The target is a response regulator transcription factor from Nitrospinota.

Target sequence: MNNFITKNIRIIIADDHAVVRKGLVQIIDETPDMELIYQAGDGDEVLEKLPGLDVDVLLLDINMPGQTGWEVMQKVYNDHPDIKVVILSVSSEENYAKQFYKAGAAGYLTKDSAPEQLVEAIRKVADGGIYISQNFAEKMVSSLSSASDKALHENLSPRELQIFCMIGAGKTLTEIAKELELGVGTVGTYRSRILAKTTLKNNAQITNYAFKNNLVQ

Starting minibinder: SREFRERVIRQYEEALEALRNVMAKLKRELRESSDEDEREELRYTMKELSEFISLMEEQLEDYIRNN

Modelled complex:
């Protein structure tokens, strides 16, 4: 029985958002089978500390200063394969989950759902398994539906992207022309180029794409 | 240990069940849709989900083979 071989799950948390990190640390501290052994504020700090620590689970924010969460994930996968990585993200980044699981992540949590799901996720990944909830699977698939759409805006010039985002935010061509000090006909030409380059058909599709890809609020 | 191994297999199977439930929902939505733009989006989403399911299946098979 595990009472005769006591081993706490040893955890590092890497997140530069002090309030989120503090909340997650409190949950870990209140959980008897878990031990927080280090808190890192950036990706470089994580990679510096890992060789000297005995870690079971890394909770990794993908948007830290220094090396990106992607870069950290790849180095951990290559150099520390026994460490199980749980990604922490904001909800708008759920379309990247497939790529992180492909790179070897064992779990993926949004920061707003992490307090409720953290303990279950850590326990499951520490066993060597994988954590995907039904609710997360549904959300992830909704995000995946626009994967080809993300590439659509990458071929836009800076001016085209600016106008694309203004259309996506609901501005009329006349309003855009006024704000950019352009003729309405010139803005219309940019819109035609945008539609041709993205293969989108109308402003409604631009708006949907822009919201799905976090190009507008 | 065999118990540990069985827990890992079960956790992969639970993750696969979650993904397959979503696939079943997408298949129903595709059957009910008459809008071709919606149908194309569903087919793309189903293709991406199928690739993810295959990835998880491969990871489970590798685990079983090596343990």
């Amino acid at each position: 029985m595990n009472n005769f071989i006591t081993k706490n799950i040893r955890i590092i948390i890497a997140d530069d958002h002090a309030v989120v990190r503090k909340g997650l640390v409190q949950i870990i501290d209140e959980t008897p089978d878990m031990e927080l052994i280090y808190q890192a504020g950036d990706g470089d700090e994580v990679l510096e500390k890992l060789p000297g620590l005995d870690v079971d689970v890394l909770l990794l924010d993908i948007n830290m200063p220094g090396q990106t969460g992607w870069e950290v994930m790849q180095k951990v996968y290559n150099d520390h394969p026994d460490i199980k990585v749980v990604i922490l993200s904001v909800s708008s980044e759920e379309n990247y989950a497939k790529q992180f699981y492909k790179a070897g992540a064992a779990g993926y949590l949004t920061k707003d759902s992490a307090p409720e799901q953290l303990v279950e996720a850590i326990r499951k990944v520490a066993d060597g398994g994988i954590y995907i909830s039904q609710n997360f699977a549904e959300k992830m698939v909704s995000s995946l539906s626009s994967a080809s759409d993300k590439a659509l805006h990458e071929n836009l010039s800076p001016r085209e992207l600016q106008i694309f985002c203004m259309i996506g935010a609901g501005k009329t061509l006349t309003e855009i022309a006024k704000e950019l000090e352009l003729g309405v006909g010139t803005v219309g030409t940019y819109r035609s180029r945008i539609l041709a380059k993205t293969t989108l058909k109308n402003n409604a599709q631009i708006t949907n794409y822009a919201f799905k890809n976090n190009l507008v609020q | 240990s065999r118990e540990f191994r069985e827990r890992v297999i079960r956790q992969y199977e639970e993750a696969l069940e979650a993904l397959r439930n979503v696939m079943a929902k997408l298949k129903r939505e595709l059957r009910e849709s008459s809008d071709e733009d919606e149908r194309e989006e569903l087919r793309y989403t189903m293709k991406e989900l199928s690739e993810f399911i295959s990835l998880m299946e491969e990871q489970l098979e590798d685990y079983i083979r090596n343990n």

Every structure and binding verdict here came from computation, not from experiment.

The first candidate carried A15I, in the binder's first helix, where alanine had rested against the target's Ile132. The mutation was predicted to be deleterious. The variant could not be placed reliably on the target, so its contacts were unknown, but a branched isoleucine may have been too bulky for the space around a methyl group.

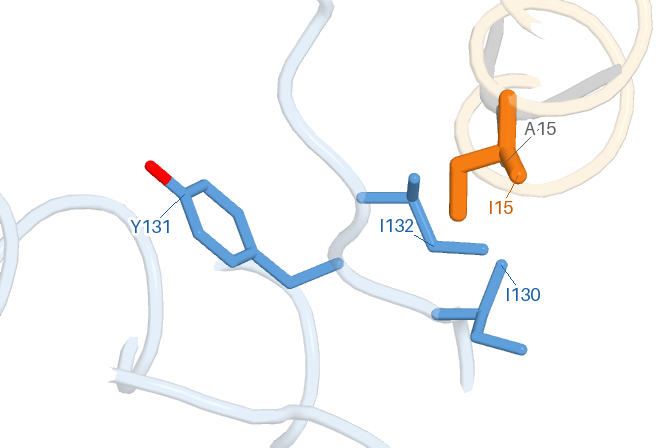
A15I laid onto the parent's pose, with the old side chain in gray, the new one in orange, and target residues Ile130, Tyr131 and Ile132 in blue. Throughout, dashed lines are the polar contacts of just the one model drawn; some don't hold up in repeat predictions, and the text doesn't count them.

Two turns along the same helix, V22G removed a side chain that had nestled among the target's Ala137, Glu138 and Val141. Predicted binding was weaker, and no trustworthy bound arrangement emerged. Glycine probably gave up useful packing, and its flexibility may also have loosened the helix.

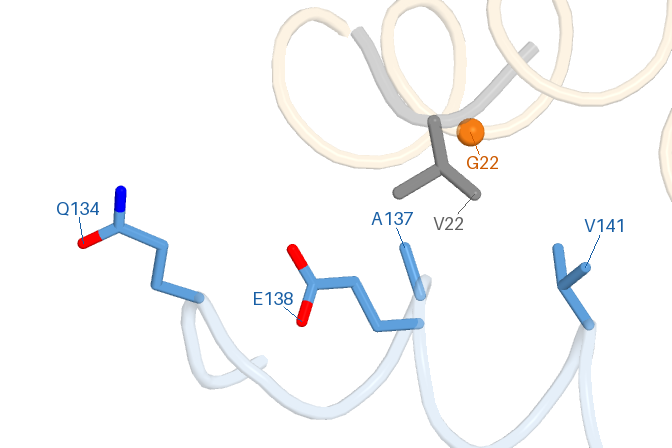
V22G beside target residues Gln134, Ala137, Glu138 and Val141.

V22Y replaced that same valine with a large aromatic residue. This candidate scored below the parent and also lacked a dependable pose. Taken with the glycine result, it suggested that the target helix left room for a compact hydrophobic group here, but not for a ring.

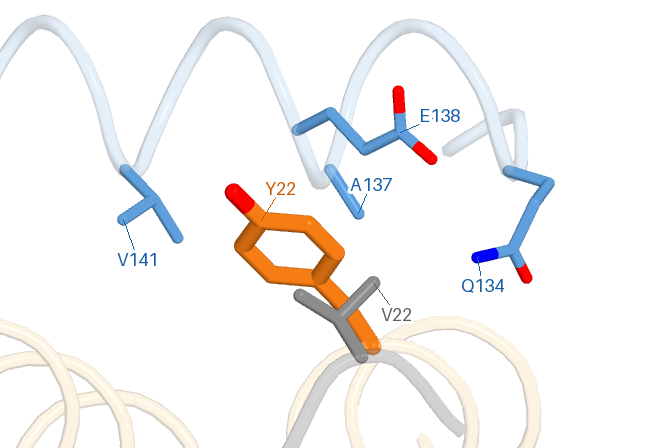
V22Y with the target's Gln134, Ala137, Glu138 and Val141.

In the binder's second helix, E41W changed a glutamate that had touched the target's Ser145 and hydrogen-bonded to it. The swap was predicted to be neutral and was not kept. Tryptophan still leaned on Ser145, without the hydrogen bond. Either that bond was worth little or the broad ring made up for it.

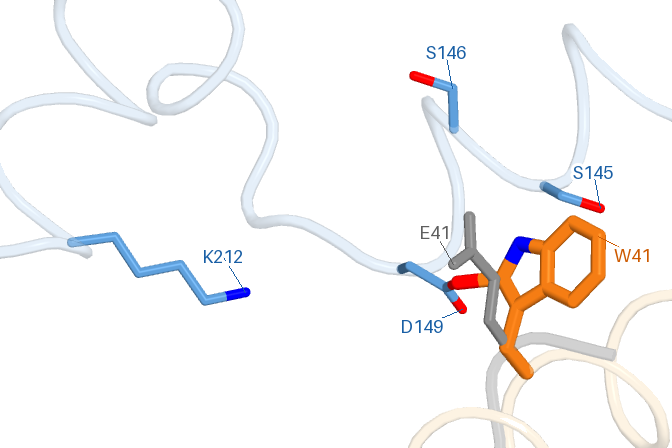
E41W near target residues Ser145, Ser146, Asp149 and Lys212.

R7H altered a first-helix arginine that had formed a salt bridge with the target's Asp127. The result was a poorer predicted binder, whose position on the target was uncertain. Histidine is shorter than arginine and mostly uncharged at neutral pH, so it likely could not sustain the charge pairing.

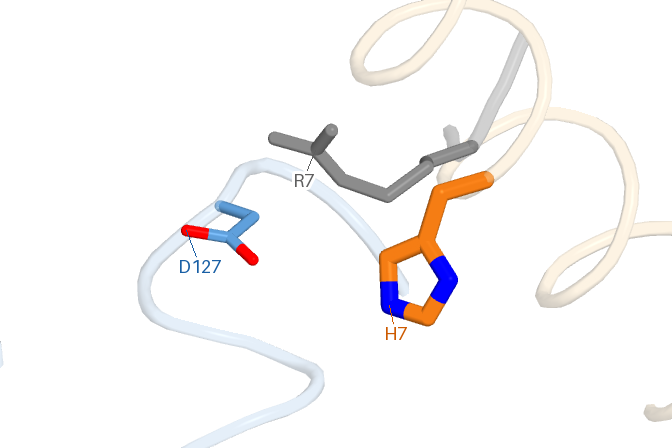
R7H and the target's Asp127.

F4Y/L19W changed two first-helix residues together: Phe4 had lain against the target's Asp127, and Leu19 against its Ile132. The pair was computed to be unfavorable, with no reliable complex to inspect. Crowding by the large tryptophan was a plausible cause, but this candidate could not separate the effects of its mutations.

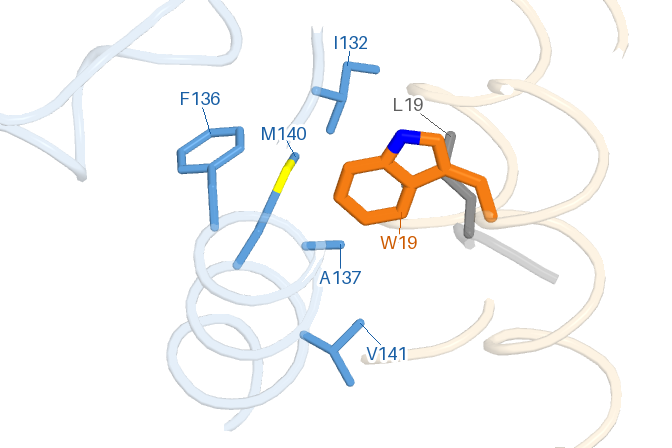
L19W among target residues Ile132, Phe136, Ala137, Met140 and Val141.

F52I removed a second-helix ring that had been surrounded by the target's Lys98, Tyr101, Ile132 and Met140. Predicted binding was weaker than the parent's. The model offered no firm placement, but isoleucine probably lacked the reach and flat face needed to span this largely hydrophobic patch. Being nonpolar was apparently not enough.

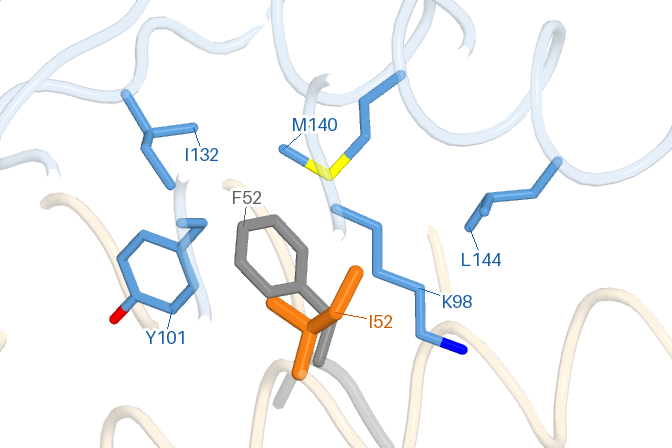
F52I with target residues Lys98, Tyr101, Ile132, Met140 and Leu144.

D37N took the charge off a second-helix aspartate that had no lasting contact with the target. The candidate scored about level with the parent, which remained the starting design. Asparagine made no persistent contact either, so the position seemed to matter little to the interface.

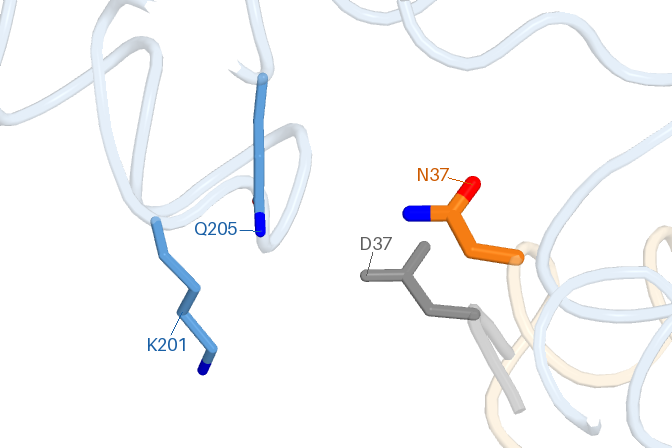
D37N shown with the target's Lys201 and Gln205.

Back in the first helix, Q11Y replaced a glutamine that had rested on the target's Lys124. Predicted binding was far stronger, and this candidate became the parent. Tyr11 kept the Lys124 contact, extended across the target's Asp127 and Gly129, and hydrogen-bonded to Asp127. Elsewhere, the binder's Gln59 gained a hydrogen bond to the backbone of the target's Tyr101. Tyrosine likely suited the site because its ring could cover the exposed backbone of a glycine-containing loop while its hydroxyl offered the aspartate a polar partner.

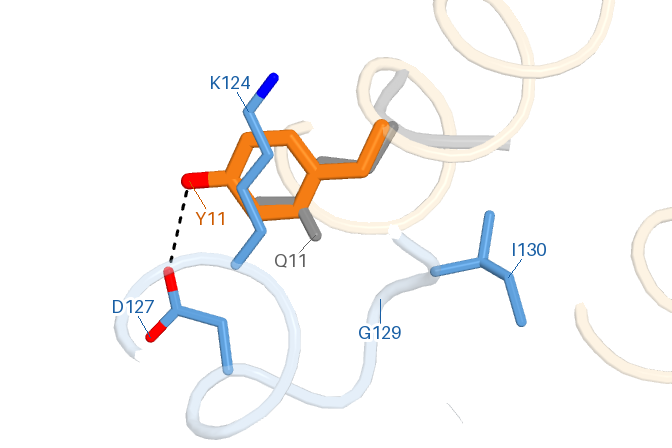
Q11Y beside target residues Lys124, Asp127, Gly129 and Ile130.

On the new parent, Q59I replaced the second-helix glutamine that now bonded to the backbone of the target's Tyr101. It was predicted to be deleterious, so glutamine stayed. Isoleucine found no consistent contact, and the binder's Glu48 also lost touch with the target's Leu144. A hydrocarbon side chain cannot form hydrogen bonds, which probably accounted for at least part of the drop.

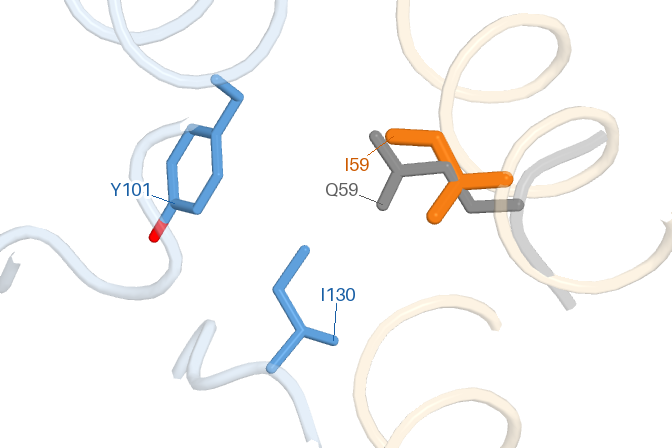
Q59I with the target's Tyr101 and Ile130.

F4R put a positive charge near the start of the first helix, where phenylalanine had pressed against the target's Asp127. The candidate was a better predicted binder, and Arg4 was carried forward alongside Tyr11. Arginine stayed against Asp127 and added a hydrogen bond to its backbone. A flexible, positively charged donor was plausibly a better neighbor for this acidic residue than a nonpolar ring.

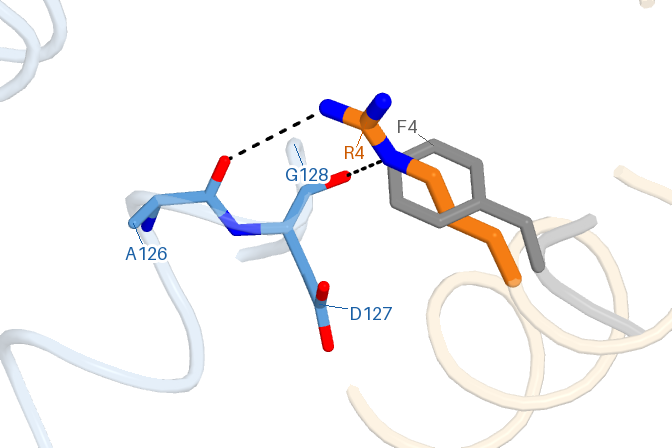
F4R near target residues Ala126, Asp127 and Gly128.

R4Y then exchanged that arginine, with its packing and backbone bond at the target's Asp127, for tyrosine. This scored below the parent and was dropped. Tyr4 preserved both interactions, but the binder's Val8 lost contact with the target's Asp127 and Gly129, and a salt bridge between binder Lys25 and target Glu138 disappeared. The backbone bond alone therefore did not seem to explain arginine's advantage. Its charge may have mattered, or the ring may have shifted how the helix sat.

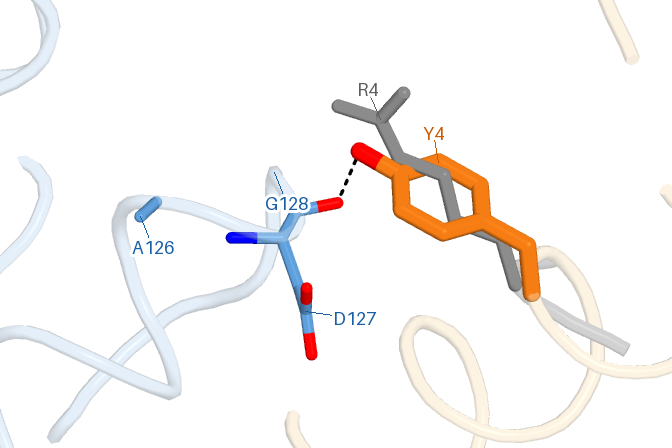
R4Y beside the target's Ala126, Asp127 and Gly128.

Y12Q changed a first-helix tyrosine that had covered Gly129 and Ile130 in the target's loop. Predicted binding was far weaker. Glutamine reached only Ile130, while binder Val8 came away from target Gly129 and binder Glu48 from target Leu144. The broad ring probably helped seat the binder on this loop in a way that a slender polar side chain could not.

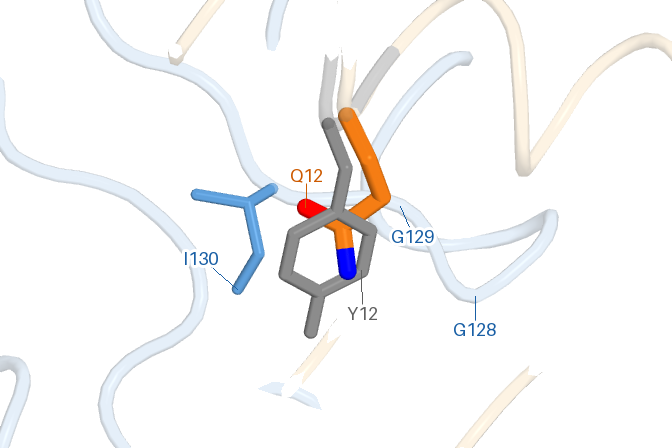
Y12Q with target residues Gly128, Gly129 and Ile130.

A15G removed the binder methyl group that had sat against the target's Ile132. The mutation was predicted to be neutral, and the parent kept its alanine. Glycine only grazed Ile132, while the binder's Tyr44 picked up a contact with the target's Ser148. Considered alongside A15I, this suggested that staying small mattered more at position 15 than the packing of the methyl itself.

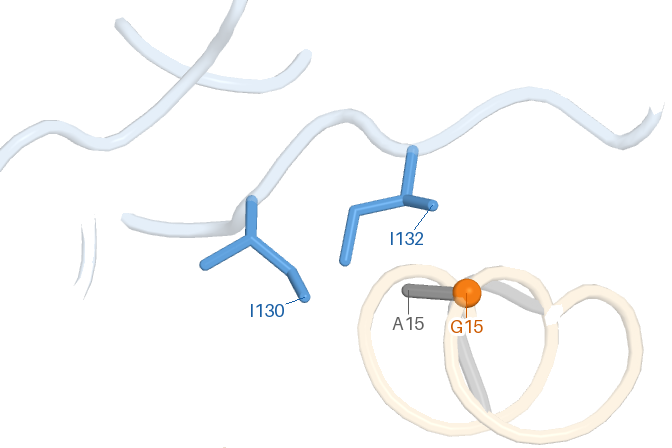
A15G next to the target's Ile130 and Ile132.

T45K/E48F changed residues a turn apart in the second helix. Thr45 had touched the target's Val141, while Glu48 had formed a salt bridge with its Lys98 and rested on its Leu144. The combination was computed to be favorable and was kept. Lys45 lay along both Val141 and Leu144, and Phe48 traded the salt bridge for packing against the target's Lys98, Met140 and Leu144. Nearby, binder Glu41 gained a hydrogen bond to target Ser146, and binder Tyr44 settled against target Ser145 and Ser146. Fuller coverage of the hydrophobic surface, by the ring and by lysine's long carbon chain, may have outweighed the lost charge pair, though neither mutation was tested alone.

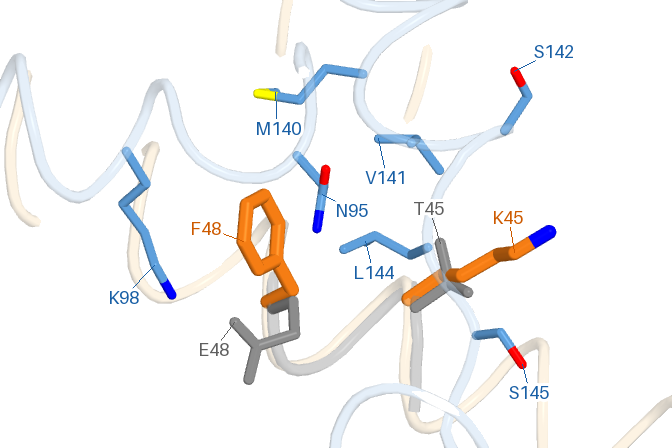
T45K/E48F with target residues including Lys98, Met140, Val141, Leu144 and Ser145.

The best design overall carried F4R/Q11Y/T45K/E48F, and its predicted binding was far stronger than that of the starting minibinder.

Final sequence: SRERRERVIRYYEEALEALRNVMAKLKRELRESSDEDEREELRYKMKFLSEFISLMEEQLEDYIRNN

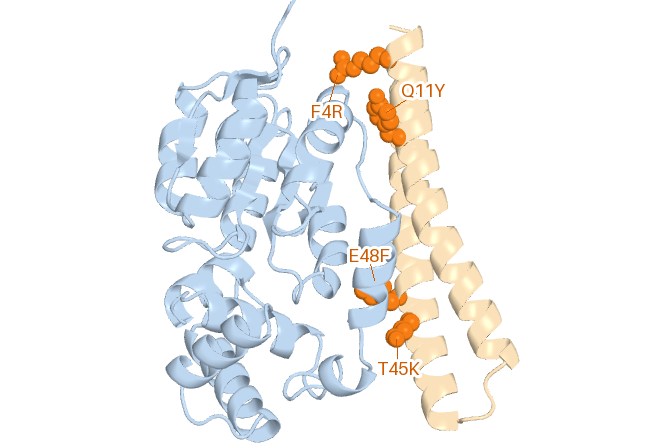
The whole final complex, with the target in pale blue, the binder in pale orange, and side chains that differ from the start as orange spheres.

On the binder's first helix, the predictions favored aromatic and positively charged residues facing the target's stretch from Lys124 to Ile130. The largest effects came at binder positions 11 and 12, where tyrosine scored far above glutamine. Arginine was preferred at positions 4 and 7, engaging the target's Asp127 through a backbone hydrogen bond and a salt bridge, respectively. Farther along, size appeared decisive: alanine or glycine at position 15, opposite the target's Ile132, and a compact valine at 22.

On the second helix, the predictions favored phenylalanine at 52 against the target's Tyr101, Ile132 and Met140, and a hydrogen-bonding glutamine at 59. They also favored the binder's Lys45 and Phe48, as a pair, over the target's Met140, Val141 and Leu144. The substitutions tried at binder positions 37 and 41 made little difference.

The changes to avoid, by these predictions, were added bulk at binder positions 15 or 22, glycine at 22, loss of the ring at 12 or 52, histidine at 7, isoleucine at 59, and the F4Y/L19W pair. The modelled target preferred broad side chains over its loop and hydrophobic patch, positive partners for its Asp127, and small residues where the binder's helix seemed to pass closest.